# Side chains at the interface: a nanobody against a DUF3791 protein

Our target was a DUF3791 domain-containing protein from Bacillota, possibly just one domain of it: MDKMMCESKELEFAIFCIENIASRLHVDAQKVYVTLSEQTNILKDYIIPEYEVLHTQSKDYIVDDIIDVMHERGVKL

Our starting binder was this nanobody: EVQLVESGGRLVRTGGSLRLSCAASGRDLSGLALGWFRQAPGKEREVVAAIRWSSGRTWHADFVKGRFTISRDNAKNTVYLQMNSLKPEDTAVYYCAAGLSGYRESGVSYWGQGTQVTVSS

Backbone model:
């Protein structure tokens, strides 16, 4: 049993977040991914686990919220 | 370390209003999200509303949207929960909470002692 895989909805949400943060900040999506998953654990520890709360919010809310979390954890693109 | 002290919980009638307060102390609140959870007897604790201290960004659970409003007073290091149109289903112990991220219980670093809200018919 492979319990390490996210459900596809959380994966789609993660991609949505990465692409929209990249668009907002005018940086490559790869850089956003590295920041959220390698330089921090925001993707694994925040974005994916909080899917049920976050996905109901507007795009701008979601992007602003994740940028807030990045700043709280000492990273900036 | 953050200390959280809730106040304001009491008995109110259905349709009534109540404001909860949570005074925070012990460190600068920058970088924290503060919020309210509630736990009714026999139920799991659930998030009600949250606010990111630095930005003022708020979030409210769907079951309270339009009825409850979280806010803050920066000068007093205090978070409020304005509760309107109260229903018996809102009866619970309300906890102030603070943490670095997340709306889930597992993301909370600091808890208050809780304040009882009881809504009667």
């Amino acid at each position: 049993m492979d319990k390490m895989m996210c459900e596809s909805k959380e994966l789609e949400f993660a991609i949505f977040c990465i692409e929209n943060i990249a668009s907002r900040l005018h940086v490559d999506a790869q850089k956003v991914y590295v920041t959220l998953s390698e330089q921090t654990n925001i993707l694994k520890d925040y974005i994916i686990p909080e899917y049920e709360v976050l996905h109901t919010q507007s795009k701008d809310y979601i992007v602003d919220d994740i940028i807030d979390v990045m700043h709280e954890r000492g990273v900036k693109l | 370390e953050v200390q959280l002290v809730e106040s304001g919980g009491r008995l109110v009638r259905t349709g009534g209003s109540l404001r909860l307060s949570c005074a925070a102390s012990g460190r600068d609140l920058s970088g924290l999200a503060l919020g309210w959870f509630r736990q009714a007897p026999g139920k799991e604790r659930e998030v009600v509303a949250a606010i990111r201290w630095s930005s003022g960004r708020t979030w409210h659970a769907d079951f309270v949207k339009g009825r409850f409003t979280i806010s803050r007073d920066n000068a007093k290091n205090t978070v409020y929960l304005q509760m309107n149109s109260l229903k018996p289903e809102d009866t619970a112990v309300y906890y102030c909470a603070a943490g670095l991220s997340g709306y889930r219980e597992s993301g909370v670093s600091y808890w208050g002692q809780g304040t009882q809200v009881t809504v009667s018919s």

Every structure and binding outcome here was computed, and none came from an assay. Numbering runs sequentially along each chain and follows no antibody scheme.

Picture a mostly helical site, rich in acidic residues. From the nanobody's CDR2 loop, R52 formed salt bridges with target D65 and E72, and R57 with D64 and D68, while W59 lay against target V53, Q57 and Y61. CDR3 reached target Y46, P49, E50, V53, Y61 and D65.

Each mutant was built from the best design so far, the incumbent, and compared with it. Substitutions always refer to the binder.

## 1. R52L+G102R

Besides its salt bridges, R52 had a hydrogen bond to target Y46, whereas G102 only grazed Y46 and E50. The mutant scored below the starting design and had no reliable pose. Leucine cannot pair with a carboxylate, a plausible cause, though arginine in place of a tiny glycine may also have interfered.

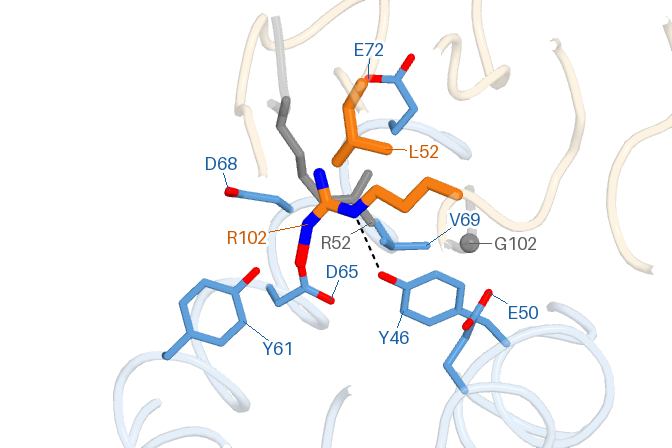
R52L+G102R near target Y46, E50, D65 and E72, with old side chains gray, new ones orange and target residues blue. Here and below, any dashes link polar atoms that lie close in one sampled model; the text goes by what most predictions agree on, which may be fewer bonds.

## 2. R57T+R104Q

R57 lay along target Y61, D64 and D65 while pairing with D64 and D68. R104 rested on target P49 and E50, with a backbone hydrogen bond to E50. Predicted binding was reduced, and the mutant could not be placed with confidence. Removing positive charges probably suited this acidic surface poorly.

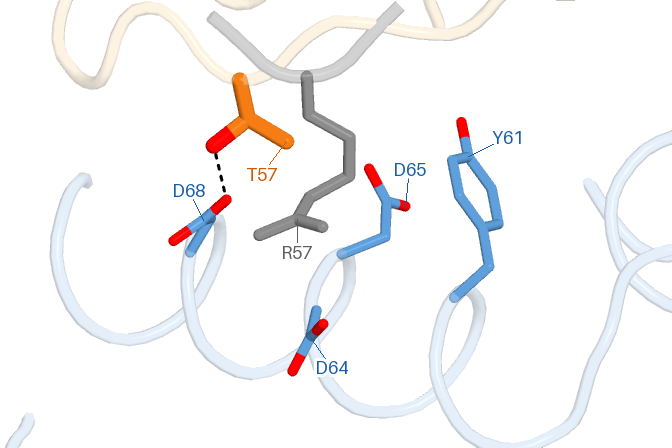
R57T beside target Y61, D64, D65 and D68.

## 3. R57Y+T58L

Both old residues met target Y61, the salt-bridging R57 by packing and T58 through a backbone hydrogen bond. This pair ranked worse. With no trustworthy pose, we can only infer that tyrosine's ring did not make up for arginine's charge.

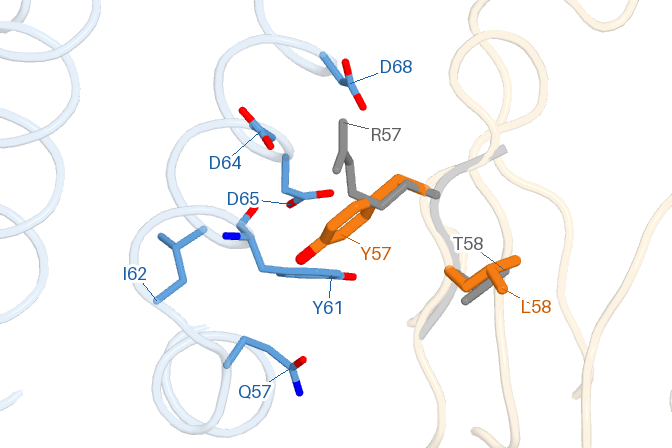
R57Y+T58L, overlaid on the earlier design's pose, near target Q57, Y61, D64 and D68.

## 4. R52T+R57L

Here the substitutions fell on the arginines that paired with target D64, D65, D68 and E72. The modelled interaction got weaker, and its geometry was uncertain. Threonine and leucine are shorter and neutral, so those acids were presumably left without partners.

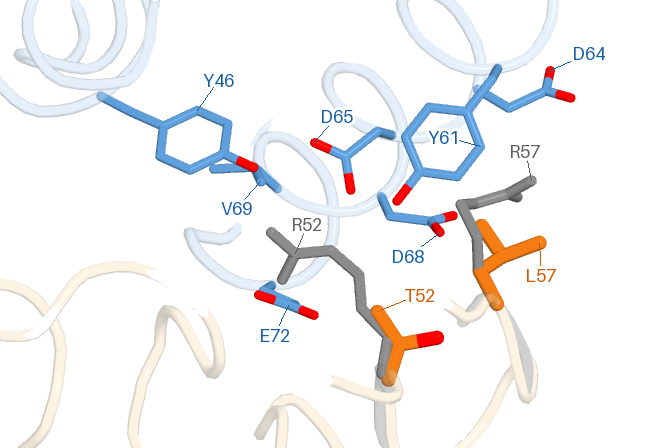
R52T+R57L, overlaid on the earlier design's pose, near target D64, D65, D68 and E72.

## 5. G31T+Y103F

G31, in CDR1, just brushed target E72. Y103, in CDR3, sat against target V53, hydrogen-bonded to Y61 and D65, and had a backbone hydrogen bond to E50. Predicted binding improved, and this mutant became the incumbent.

F103 kept the V53 and E50 contacts but, lacking a hydroxyl, gave up the bonds to Y61 and D65. T31 stayed peripheral, while binder S54 gained packing and a hydrogen bond with target E72. Notice that losing hydrogen bonds need not hurt. Perhaps they scarcely repaid the cost of taking the hydroxyl out of water, although we cannot credit either substitution alone.

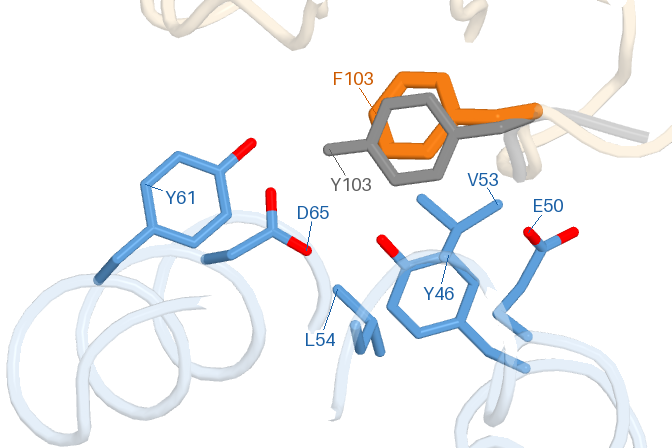
Y103F among target E50, V53, L54, Y61 and D65.

## 6. R57H+F103M

R57 paired with target D64 and D68, and F103 leaned on target V53. The mutant scored far below the incumbent, with no dependable pose. Histidine is shorter than arginine and mostly neutral, so it likely could not sustain the salt bridges. Flexible methionine may also have been a poor stand-in for a ring.

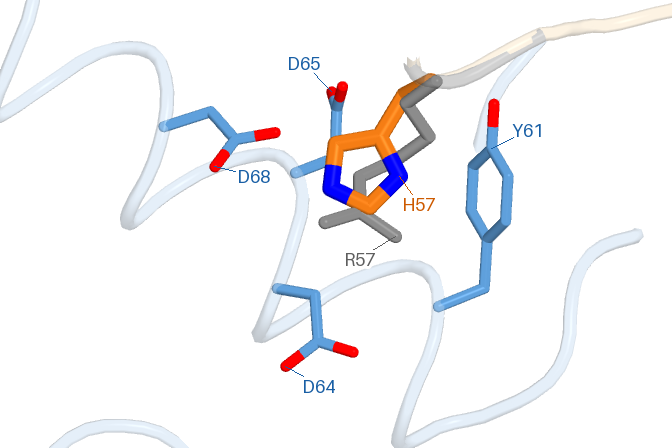
R57H, overlaid on the earlier design's pose, beside target Y61, D64, D65 and D68.

## 7. S55Y+S101I

In the incumbent, these serines made hydrogen bonds, S55 to target D68 and S101 to target R73. Replacing them weakened the modelled interaction.

Y55 now lay against target D68 and E72, and I101 against target Y46, V69 and R73. Binder R52 shifted its packing from D68 to V69, and S54 stopped packing against E72. Apparently, added bulk did not compensate for polar bonds to charged partners.

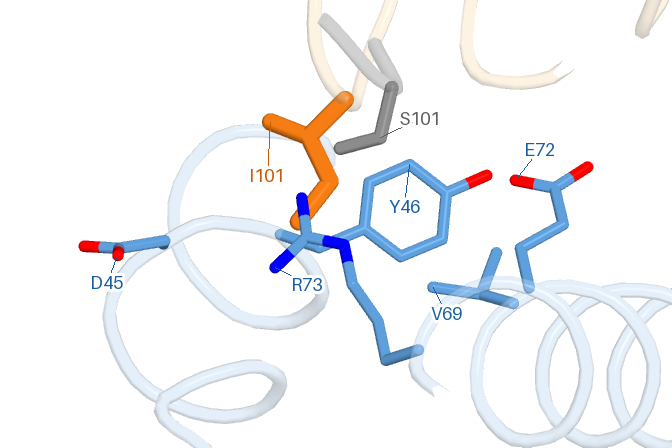
S101I near target Y46, V69 and R73.

## 8. T31R+F103P

T31 hardly reached target E72, while F103 had its packing against V53 and its backbone bond to E50. The result ranked worse.

R31 only skimmed target E72 and R73. P103 still met V53, but the E50 bond was gone. Proline has neither a backbone NH nor an aromatic ring, and either absence could have mattered.

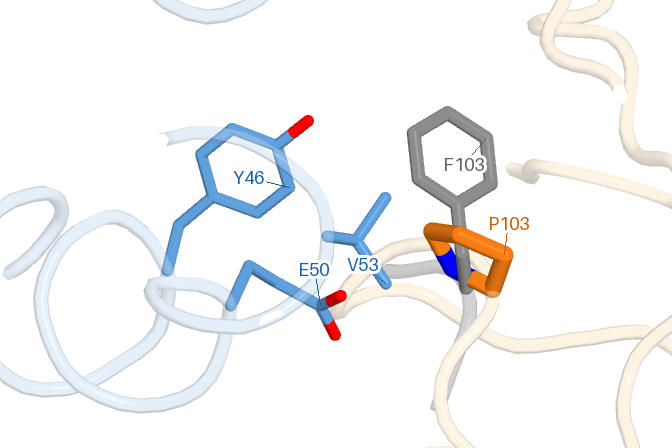
F103P beside target Y46, E50 and V53.

## 9. S30R+R52K

S30 sat at the fringe, near target E72. R52 bonded to target Y46, paired with D65 and E72, and packed against D68 and E72. Predicted binding was reduced.

R30 remained marginal, and K52 held Y46 and D65 but lost D68 and E72. Nearby, binder S55 lost its bond to D68, S54 lost its E72 packing, and R57 swapped a salt bridge from D64 to D65. This suggests that charge alone was insufficient at 52, where arginine's broad guanidinium group could span more partners.

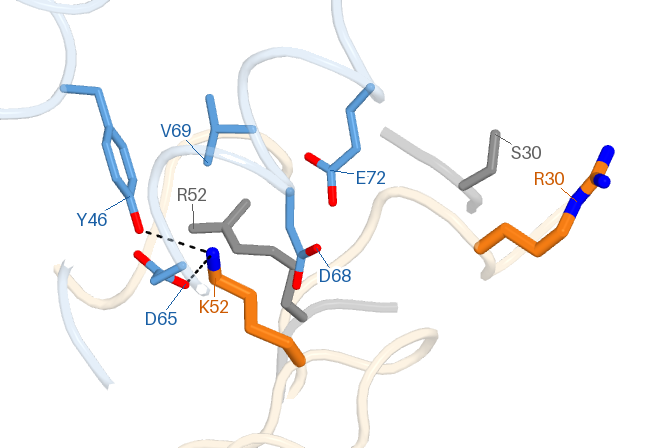
S30R+R52K near target Y46, D65, D68 and E72.

## 10. S30A+R57Y

S30 made only glancing contact with target E72, whereas R57 was engaged with Y61, D64, D65 and D68. This mutant ranked far worse, and no convincing pose emerged. Given how little S30 touched, the missing arginine is the likelier explanation.

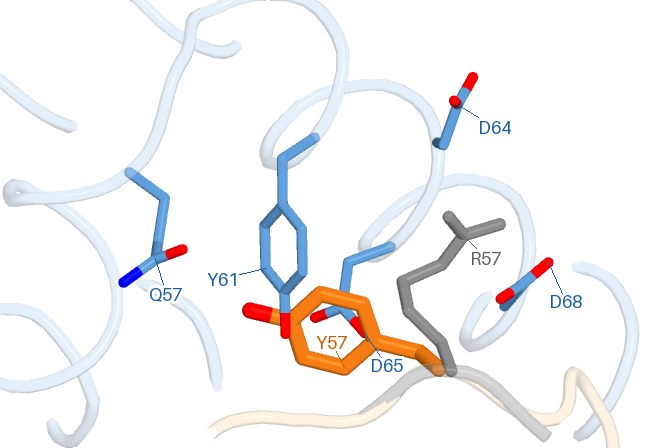
R57Y, overlaid on the earlier design's pose, near target Y61, D64, D65 and D68.

## 11. S101E+F103N

S101 hydrogen-bonded to target R73, and F103 contacted target E50 and V53. The modelled interaction got much weaker, leaving the new contacts uncertain. Glutamate might have paired with R73, but it also brought negative charge to an acidic site, and asparagine probably offered V53 little nonpolar surface.

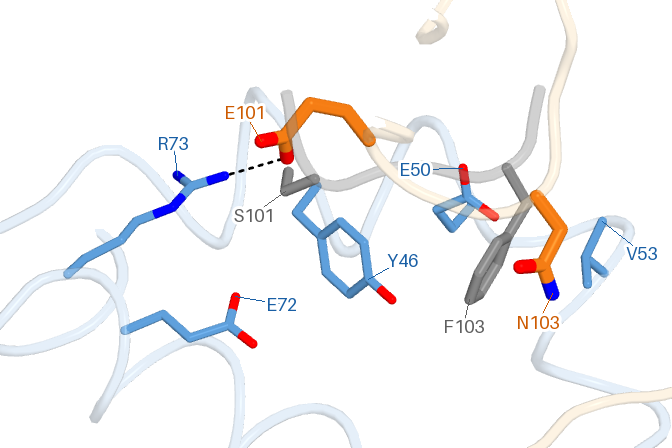
S101E+F103N near target Y46, E50, V53, E72 and R73.

## 12. S30Y+S101I

Again we start from S30 at the edge of target E72, and S101 bonded to target R73. The mutant scored below the incumbent.

Y30 added no real contact. I101 packed against target Y46, V69 and R73, while binder R52 lost its D68 packing and R57 its D64 salt bridge. Both mutants carrying I101 ranked worse, which points toward a small polar residue there, though neither isolated it.

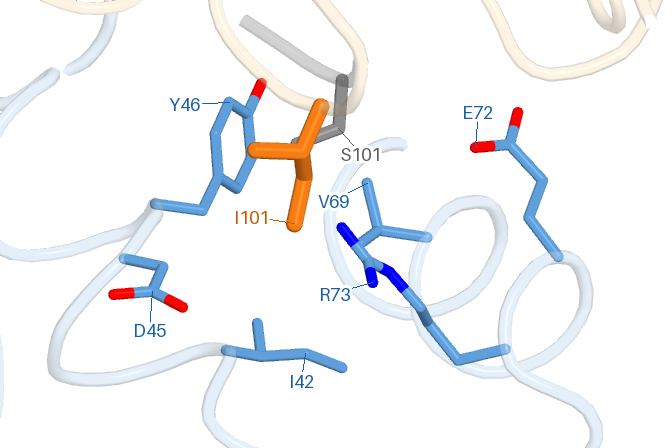
S101I among target I42, D45, Y46, V69 and R73.

## 13. R52I+F103Y

R52 linked target Y46, D65, D68 and E72, and F103 met target E50 and V53. Predicted binding fell sharply, and the binder had no well-defined placement. Tyrosine at 103 had been compatible with the starting pose, so suspicion falls mainly on putting isoleucine among the acids.

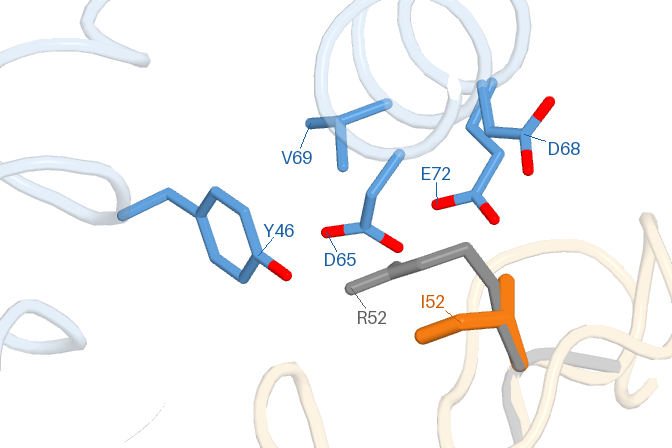
R52I, overlaid on the earlier design's pose, near target Y46, D65, D68 and E72.

## 14. S54R+F103H

S54 touched and hydrogen-bonded to target E72. F103 rested on target V53, with its backbone bond to E50. This mutant scored above the incumbent and replaced it.

R54 lay against target H71, while H103 packed against E50 and V53 and hydrogen-bonded to E50 and Y61. Binder W59 gained packing with Y61, and S101 a bond to E50. In exchange, R52 and R57 lost some packing, and T58 its backbone bond to Y61. The extra positive charge may have helped, as may a ring able to make polar bonds.

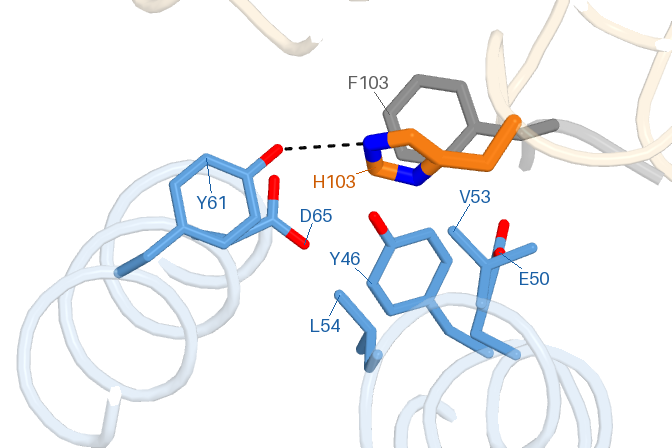
F103H among target E50, V53, L54 and Y61.

## 15. H103F+G107A

H103 engaged target E50, V53 and Y61, while G107 had no lasting target contact. The pair ranked worse, so the incumbent stayed.

F103 retained V53 and made a backbone bond to E50, but lost the bond to Y61. A107 merely grazed E50. Binder T58 and R104 gained backbone bonds, whereas S101 lost its E50 bond and W59 its Y61 packing. These mixed changes offer no clear explanation, although alanine may have restricted the CDR3 backbone.

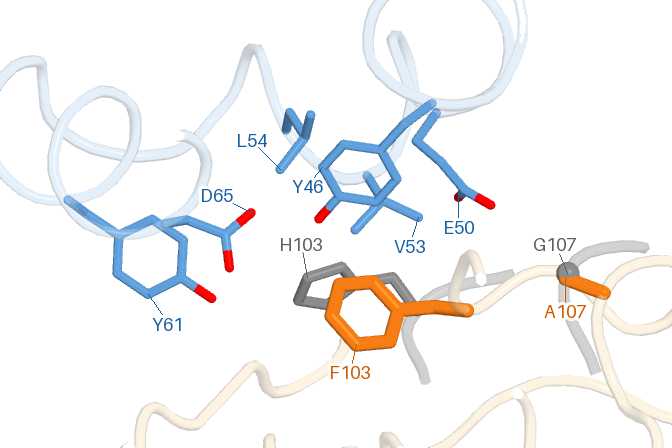
H103F+G107A near target Y46, E50, V53 and Y61.

## 16. G102V+H103F

G102 made no consistent contact, and H103 hydrogen-bonded to target E50 and Y61 while resting on V53. The modelled interaction got stronger, and both substitutions were kept.

F103 now packed against target L54 as well as E50 and V53, and binder L100 reached target D45. R57 regained packing with D65 and T58 its bond to Y61, while R52 lost its Y46 bond and D68 packing, and W59 its Y61 packing. V102 itself found no steady partner. Since H103F ranked worse alongside G107A, its companion evidently mattered, and valine may have acted by shaping the loop.

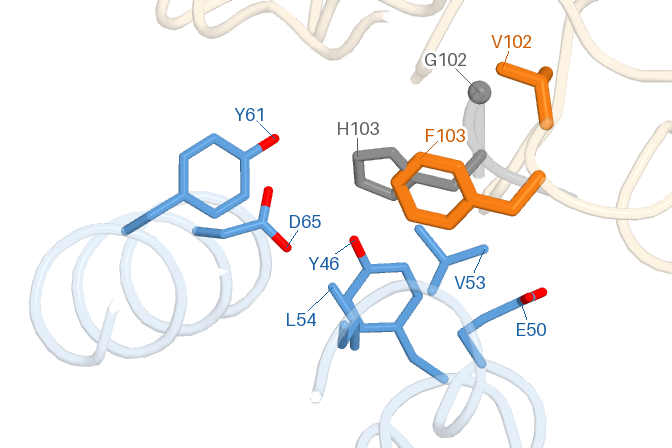
G102V+H103F near target E50, V53, L54 and Y61.

## What this target wants from a binder

That last mutant was the best overall: EVQLVESGGRLVRTGGSLRLSCAASGRDLSTLALGWFRQAPGKEREVVAAIRWRSGRTWHADFVKGRFTISRDNAKNTVYLQMNSLKPEDTAVYYCAAGLSVFRESGVSYWGQGTQVTVSS

It differed from the start by G31T+S54R+G102V+Y103F, ranked far better, and had a confidently predicted interface.

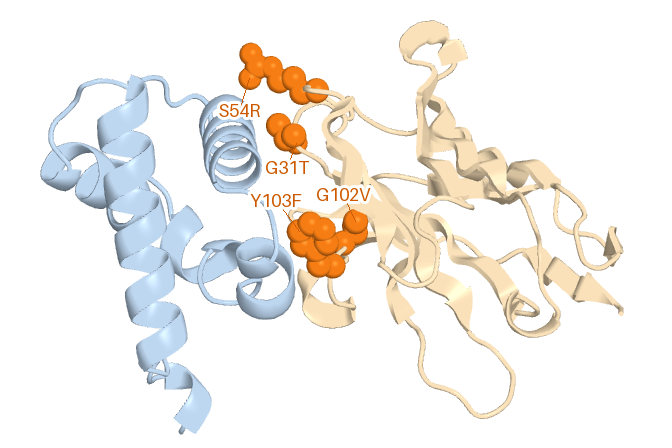
The whole final complex, with the target pale blue, the binder pale orange and the side chains that differ from the start as orange spheres.

So what should you take away? In CDR2, the predictions favored arginines facing the acids, with R52 finally pairing with target E72, and R57 with D64 and D68. Every mutant that replaced either ranked worse, even with lysine at 52, though each also carried a second substitution. Around them, binder R54 met target H71 and E72, S55 bonded to D68, T58 made a backbone bond to Y61, and W59 covered V53.

In CDR3, they favored an aromatic ring at 103 against target V53, with the choice of phenylalanine or histidine apparently depending on the surrounding loop. The best design combined F103 with V102, a nonpolar L100 against target D45 and Y46, a small polar S101 bonded to E50, and a positive R104 paired with that same acid.

The predictions argued against mutants with bulky replacements for the serines at 55 and 101, an acid at 101, or a non-aromatic residue at 103. Larger side chains at 30 and 31 never gained more than a glancing contact.